# Designing a minibinder for a MerR regulator

The target is a DNA-binding transcriptional regulator of the MerR family from Actinomycetes.

Target sequence: MEWTIQELAARAGITSRTLRHYDRFGLLAPSRVGANGYRFYDPAAVARLQRILLMRRLGMGLPAIAEVLADEVNALDGLRAHIAALEEERDRIERQLRSVRHTLEALQAGAKPRMDVMLAGFNRVAGRRVTFAFRAATARNRRISS

Starting binder sequence: SQSSSEQERKEREARKIIAMIKFINSILRILESSESGSSDEEIKKDIKKLKKKLKTLYKELREIIDEILQ

In silico complex, binder last:
């Protein structure tokens, strides 16, 4: 739901001139401007206006109010940057985990260099299966960690 | 429930925060004038500390404004 500048001014008990002043000052812009040039304010813009008017009533000047409200935007940007950093850390940990798993598989294959002999002692019927498993476990002898 | 006494208390707290913001800004104006004429690292450190305190006060003010407007 959107209000015209006249509707919002009437509801807020202020003038349309005040709302245009806030726009020129950079404190509160309309949410959209229609093709006919009419200014419209959505619920987020109305909530911002309520905060401005309360801080004005409590004795703050417009430049200070702008600083208070600008800090909220900076906090959101900080949170977005922190989320991105955490996503990078998660991806790095996942790569390390894959590398450790590949190393473990390679060590298990290499730690039994006579696997066909050892497994023949455990289960002679499974000899073919062991040979297949040994070939499947031959990981490249490179370090997978970056 | 939400009595006028409780709203008055929240507004008093908001006014205290606003007064602290105004006071810190007046100090910053003085220090920033001195910084332009000085390379004193202690003045730059004090400016940074006060700006950090302002950020905290801005957050506290936003929170209590939102409480008043609920």

All structures and binding changes here are computed predictions, not experimental observations.

## Y to V at position 58, R to K at position 62

Are these binder mutations favourable? No, they are predicted to be unfavourable. Both sit on the binder's second helix, where Y58 packs against target E67, V68 and D71, and R62 hydrogen-bonds to target V68's backbone and forms a salt bridge with D71. The variant has no reliable pose to explain the loss, and the starting design stays.

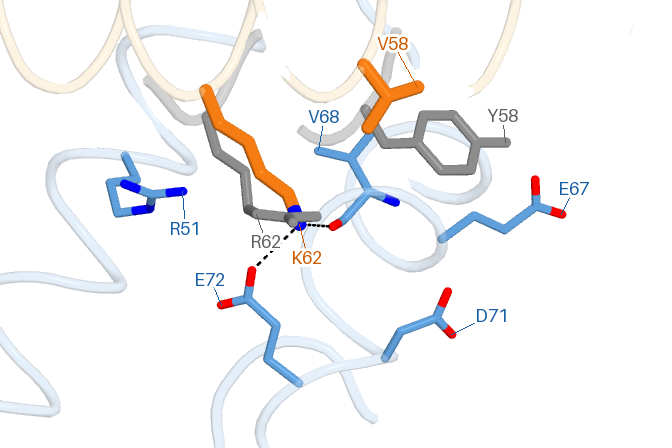
Y to V at position 58 and R to K at position 62 near target E67, V68 and D71, with old side chains gray, new ones orange and target residues blue. Here and below, any dashes link polar atoms that lie close in one sampled model; only those that persist from model to model count as bonds in the text.

## K to I at position 55, R to L at position 62

What does this pair do to the interaction? It tightens it greatly, the model predicts. Both binder positions give up salt bridges to target D71. I55 finds no steady partner, while L62 packs against target V68, suggesting that this patch prefers a hydrophobic neighbour. Both mutations carry forward.

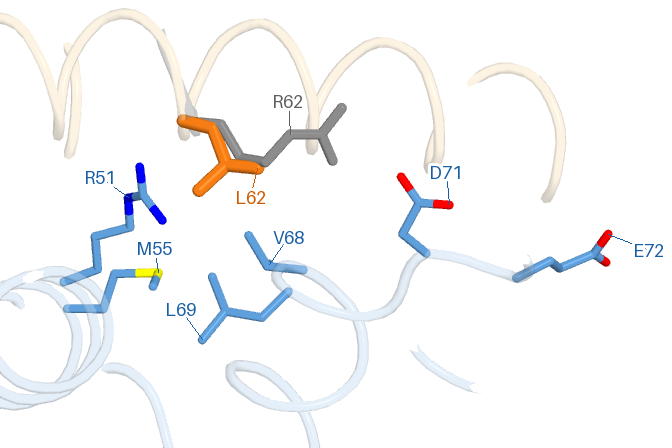
R to L at position 62, near target M55, V68 and D71.

## Y to I at position 58, D to P at position 66

Does this variant outperform the best design so far? No, its predicted binding is far weaker. Binder Y58 had rested on target E67 and V68, and binder D66 had paired with target R51. No trustworthy pose emerges. Proline may disrupt the second helix, though its effect is not isolated.

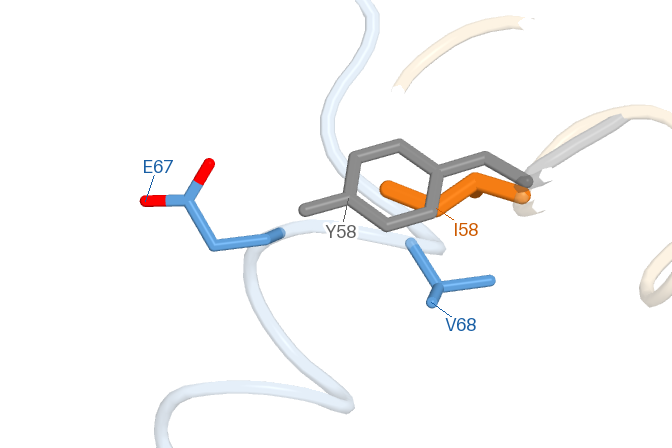
Y to I at position 58, laid onto the earlier pose beside target E67 and V68.

## N to R at position 25, K to F at position 52

Does predicted binding rise? Yes, it rises. Neither original residue holds a steady contact. Now R25, on the binder's first helix, reaches target A64 and forms a salt bridge with E67, which also gains a hydrogen bond from binder Y58. F52 has no steady partner, so the charge pairing is the likelier cause. Both mutations are kept.

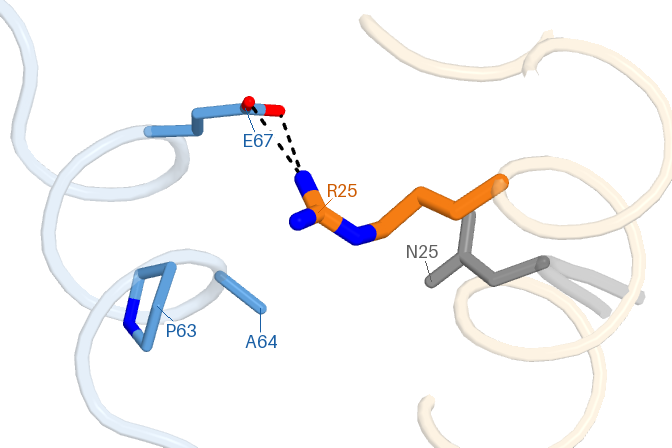
N to R at position 25, near target P63, A64 and E67.

## R to N at position 25, L to R at position 62

Is restoring these residues favourable? No, it is computed to be unfavourable. The pose shifts, and binder N25 loses the contacts with target A64 and E67. Binder R62 regains its hydrogen bond to target V68's backbone, but not the D71 salt bridge, possibly leaving a poorly satisfied charge. R25 and L62 stay.

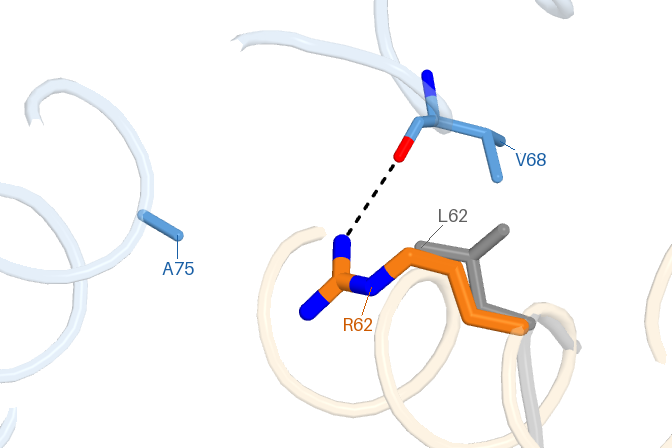
L to R at position 62 near target V68 and A75, with the old binder laid onto the new pose.

## Y to F at position 58, I to V at position 68

How does the interaction respond? In the model, it loosens greatly. Without a hydroxyl, binder F58 cannot hydrogen-bond to target E67, and it loses touch with V73 as the pose shifts. Binder V68 still meets target L54, but with one carbon fewer. Either change could be responsible.

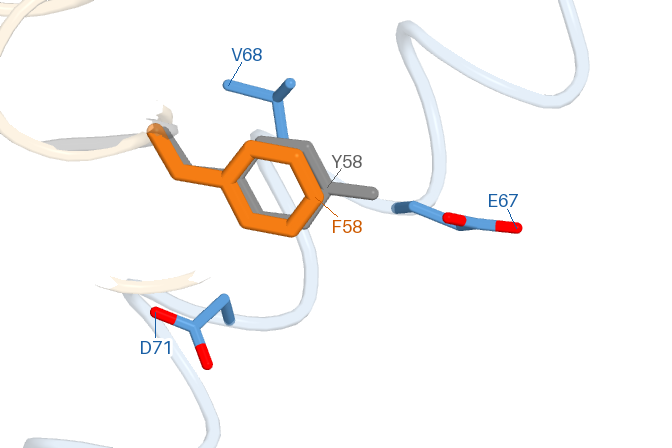
Y to F at position 58 near target E67, V68 and D71, with the old binder laid onto the new pose.

## E to D at position 11, R to Q at position 15

Does this variant beat the best design so far? No, it is predicted to fall far behind. On the binder's first helix, the shorter D11 loses the salt bridge to target R57 and only grazes target L58. Q15 still packs there and removes a like charge near R57, but any relief appears insufficient.

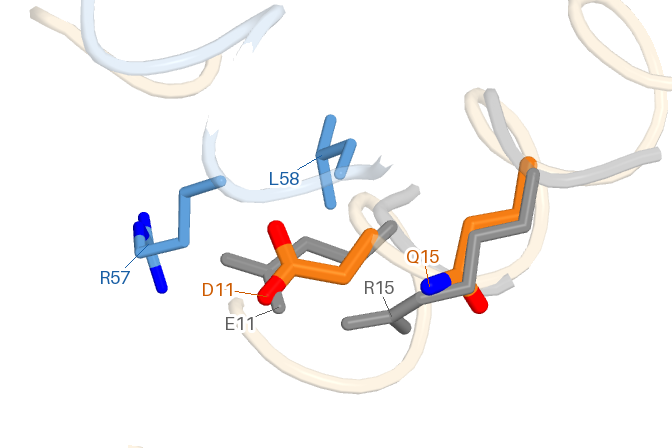
E to D at position 11 and R to Q at position 15, beside target R57 and L58.

## L to K at position 54, Y to A at position 58

Is binding expected to rise? Yes, it rises. Binder L54 had only brushed target E67, whereas K54 forms salt bridges with both E67 and D71. Binder A58 gives up tyrosine's hydrogen bond but still touches target V68. The pose shifts, bringing binder I21 against target V68 and binder I55 against D71, perhaps because alanine leaves room. Both mutations join the best design so far.

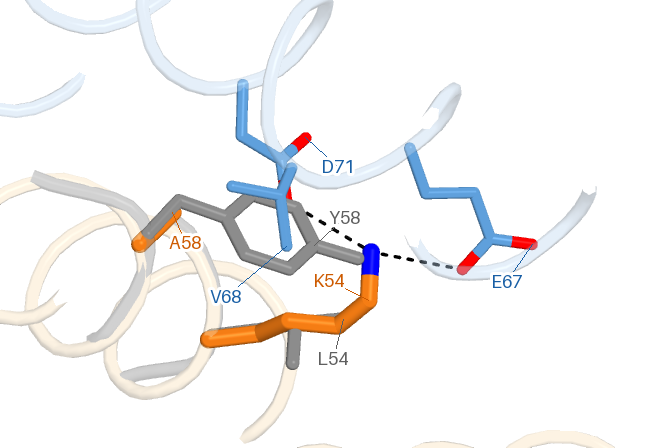
L to K at position 54 and Y to A at position 58 near target E67, V68 and D71, with the old binder laid onto the new pose.

## E to P at position 41, K to Q at position 44

Would these mutations help? They are predicted to be neutral. Both lie early in the binder's second helix, with no steady target contact before or after. Proline is generally easier to accommodate near a helix's start. Neither is kept.

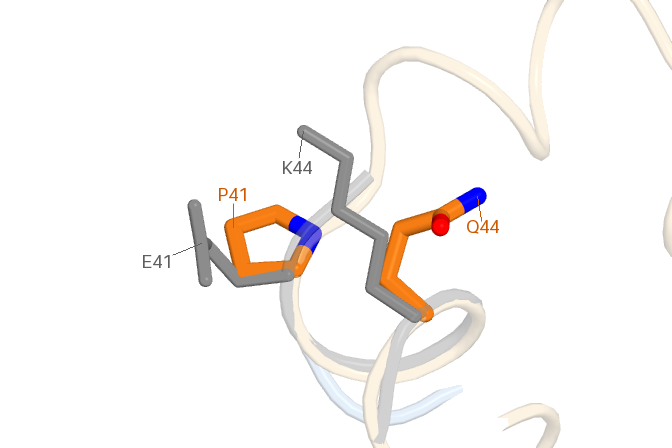
E to P at position 41 and K to Q at position 44, with the old binder laid onto the new pose and no target residue close enough to draw.

## I to V at position 55, I to Y at position 65

What happens to the interaction here? It is computed to loosen greatly. Binder I55 had packed against target D71 and A75, and binder I65 against target R51, L54 and M55. Tyrosine may be too bulky for the latter site, but the variant yields no dependable pose to check.

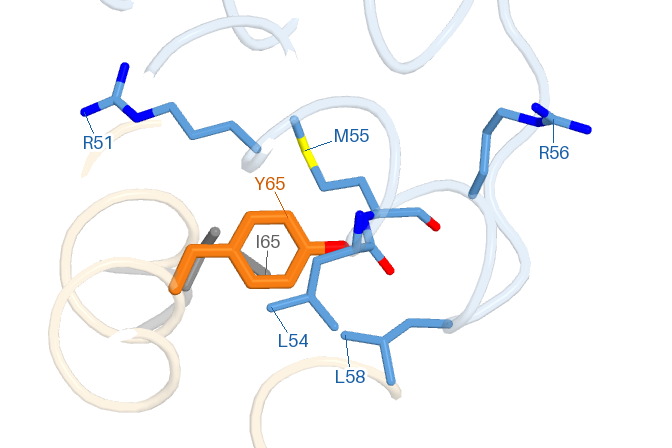
I to Y at position 65, laid onto the earlier pose near target R51, L54 and M55.

## E to A at position 8, I to V at position 65

Does this variant outdo the best design so far? No, they are predicted to perform alike. Binder position 8 has no steady contact either way. Binder V65 keeps target R51 and L54 but loses M55, which binder L61 picks up, perhaps compensating. Neither mutation is adopted.

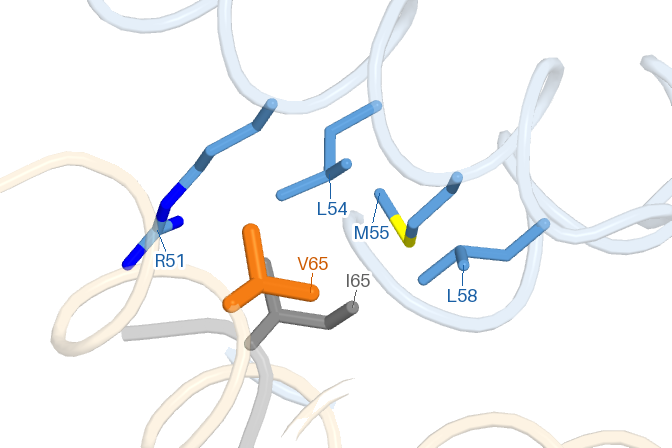
I to V at position 65, near target R51, L54 and M55.

## E to H at position 11, A to T at position 58

Does modelled binding go up? No, it stays flat. In the current pose, binder E11 packs on target L58 without its earlier salt bridge, and histidine does the same. Binder T58 keeps target V68 and adds D71, while binder L62 loses target L69. The best design so far stands.

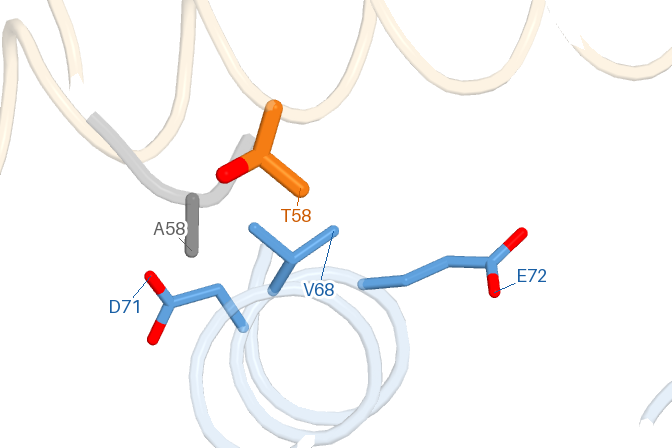
A to T at position 58, near target V68, D71 and E72.

## E to H at position 11, F to V at position 52

Is this combination favourable? The prediction is neither favourable nor harmful. Binder H11 only skims target L54 and L58, and binder V52 loses the contact F52 now makes with target H82. These peripheral contacts seem to matter little, and neither mutation carries forward.

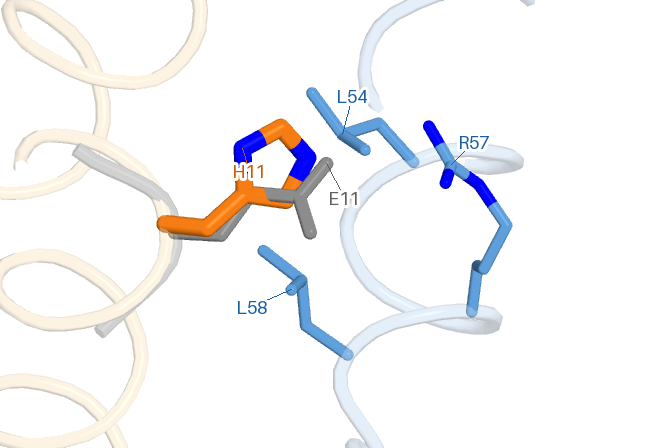
E to H at position 11, near target L54, R57 and L58.

## L to A at position 62, D to V at position 66

What do these mutations do to the interaction? They are predicted to loosen it greatly. Binder L62 by now spans target R51, M55, V68, L69 and E72, of which alanine reaches only E72. Binder V66 also forfeits the salt bridge to target R51. Both lost packing and lost charge pairing may contribute.

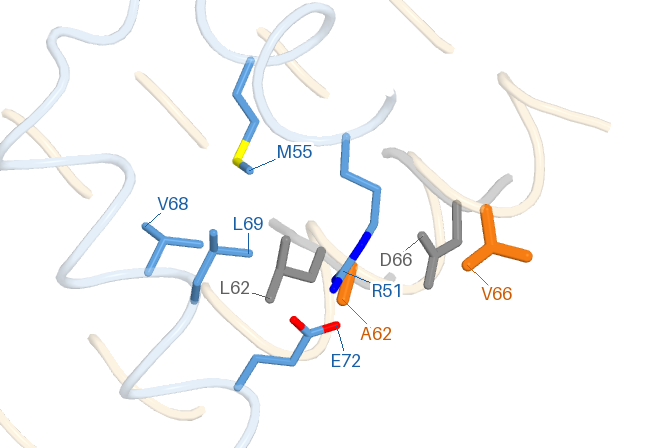
L to A at position 62 and D to V at position 66, near target R51, M55, V68, L69 and E72.

## A to Y at position 14, I to H at position 55

Does this variant surpass the best design so far? No, it underperforms badly in the prediction. The binder adopts a different pose. Its A14 had just touched target L58, but Y14 lies against target R90, I93, E94 and L97. Binder H55 loses isoleucine's contacts with target D71 and A75. Tyrosine may not fit the original interface.

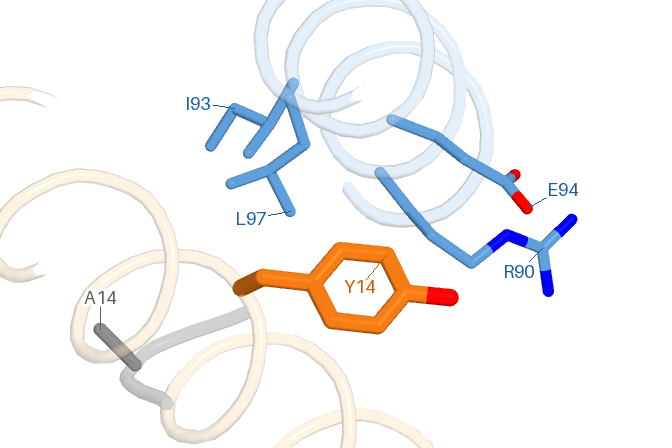
A to Y at position 14 near target R90, I93, E94 and L97, with the old binder laid onto the new pose.

## K to L at position 54, I to V at position 65

Does computed binding increase? No, it falls. Binder L54 cannot keep the salt bridges to target E67 and D71, and binder V65 again loses target M55. Since that valine was tolerated in an earlier variant, losing the lysine is the likelier cause.

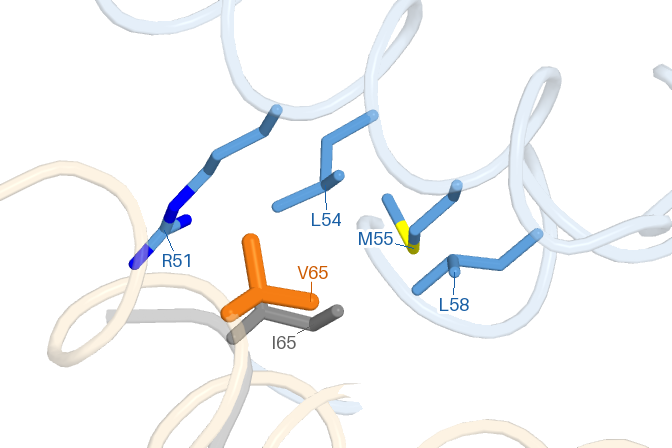
I to V at position 65, near target R51, L54, M55 and L58.

## D to E at position 66, I to V at position 68

Are these conservative mutations favourable? No, they are predicted to be strongly unfavourable. Binder E66 still pairs with target R51 and binder V68 still touches target L54, although binder L62 loses R51. The contacts hardly explain so large a drop. Both variants with valine at binder position 68 fare very poorly, casting suspicion on it without isolating it.

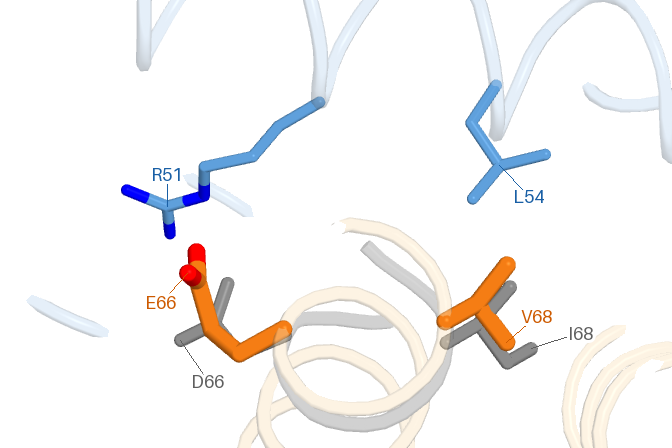
D to E at position 66 and I to V at position 68, near target R51 and L54.

## I to W at position 55, A to K at position 58

Where does this pair leave the interaction? Looser, according to the model. The pose shifts, and binder W55 meets target G78 instead of D71 and A75. Binder K58 gains a salt bridge with target E67, but binder K54 loses its bridge to D71 and binder I21 leaves target V68. The added bulk may push the binder off its seat. Neither mutation is kept.

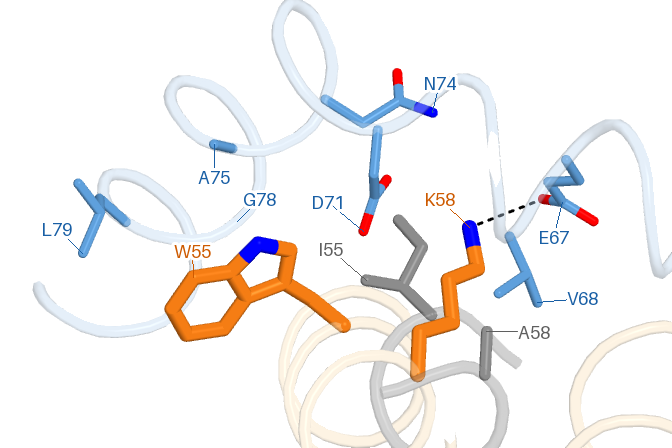
I to W at position 55 and A to K at position 58, near target E67, V68, D71, A75 and G78.

## What this target wants from a binder

The best design overall carries R25, F52, K54, I55, A58 and L62. It has a confidently modelled interface and is predicted to bind far better than the start.

Final binder sequence: SQSSSEQERKEREARKIIAMIKFIRSILRILESSESGSSDEEIKKDIKKLKFKKITLAKELLEIIDEILQ

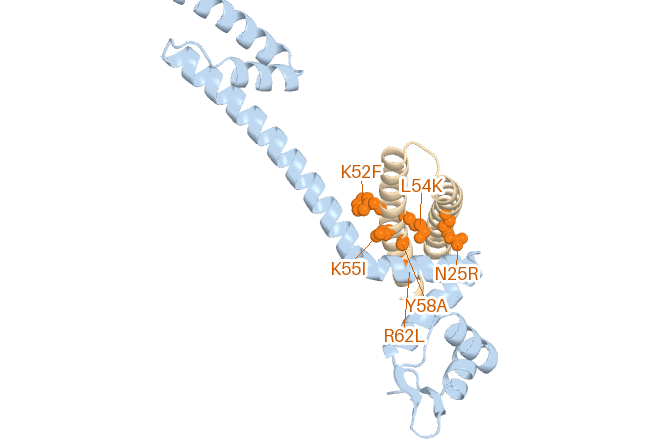
The final complex, with the target pale blue, the binder pale orange and side chains that differ from the start as orange spheres.

The predictions favor a hydrophobic centre. Binder I18, I21, L61, L62, I65, I68 and L69 together cover target L54, M55, L58, M60, V68 and L69, while binder I55 rests on target D71 and A75. Around this centre they favor complementary charges: binder R25 and K54 for target E67 and D71, and binder D66 for target R51. Binder K22 adds a hydrogen bond to target G59's backbone.

Small residues, alanine or threonine, appear to suit binder position 58, while positions 8, 41, 44 and 52 seem tolerant. The predictions discourage bulky rings at binder positions 14, 55 and 65, arginine or alanine at 62, proline at 66, valine at 68, and D11 combined with Q15. Because mutations come in pairs, these preferences remain inferences.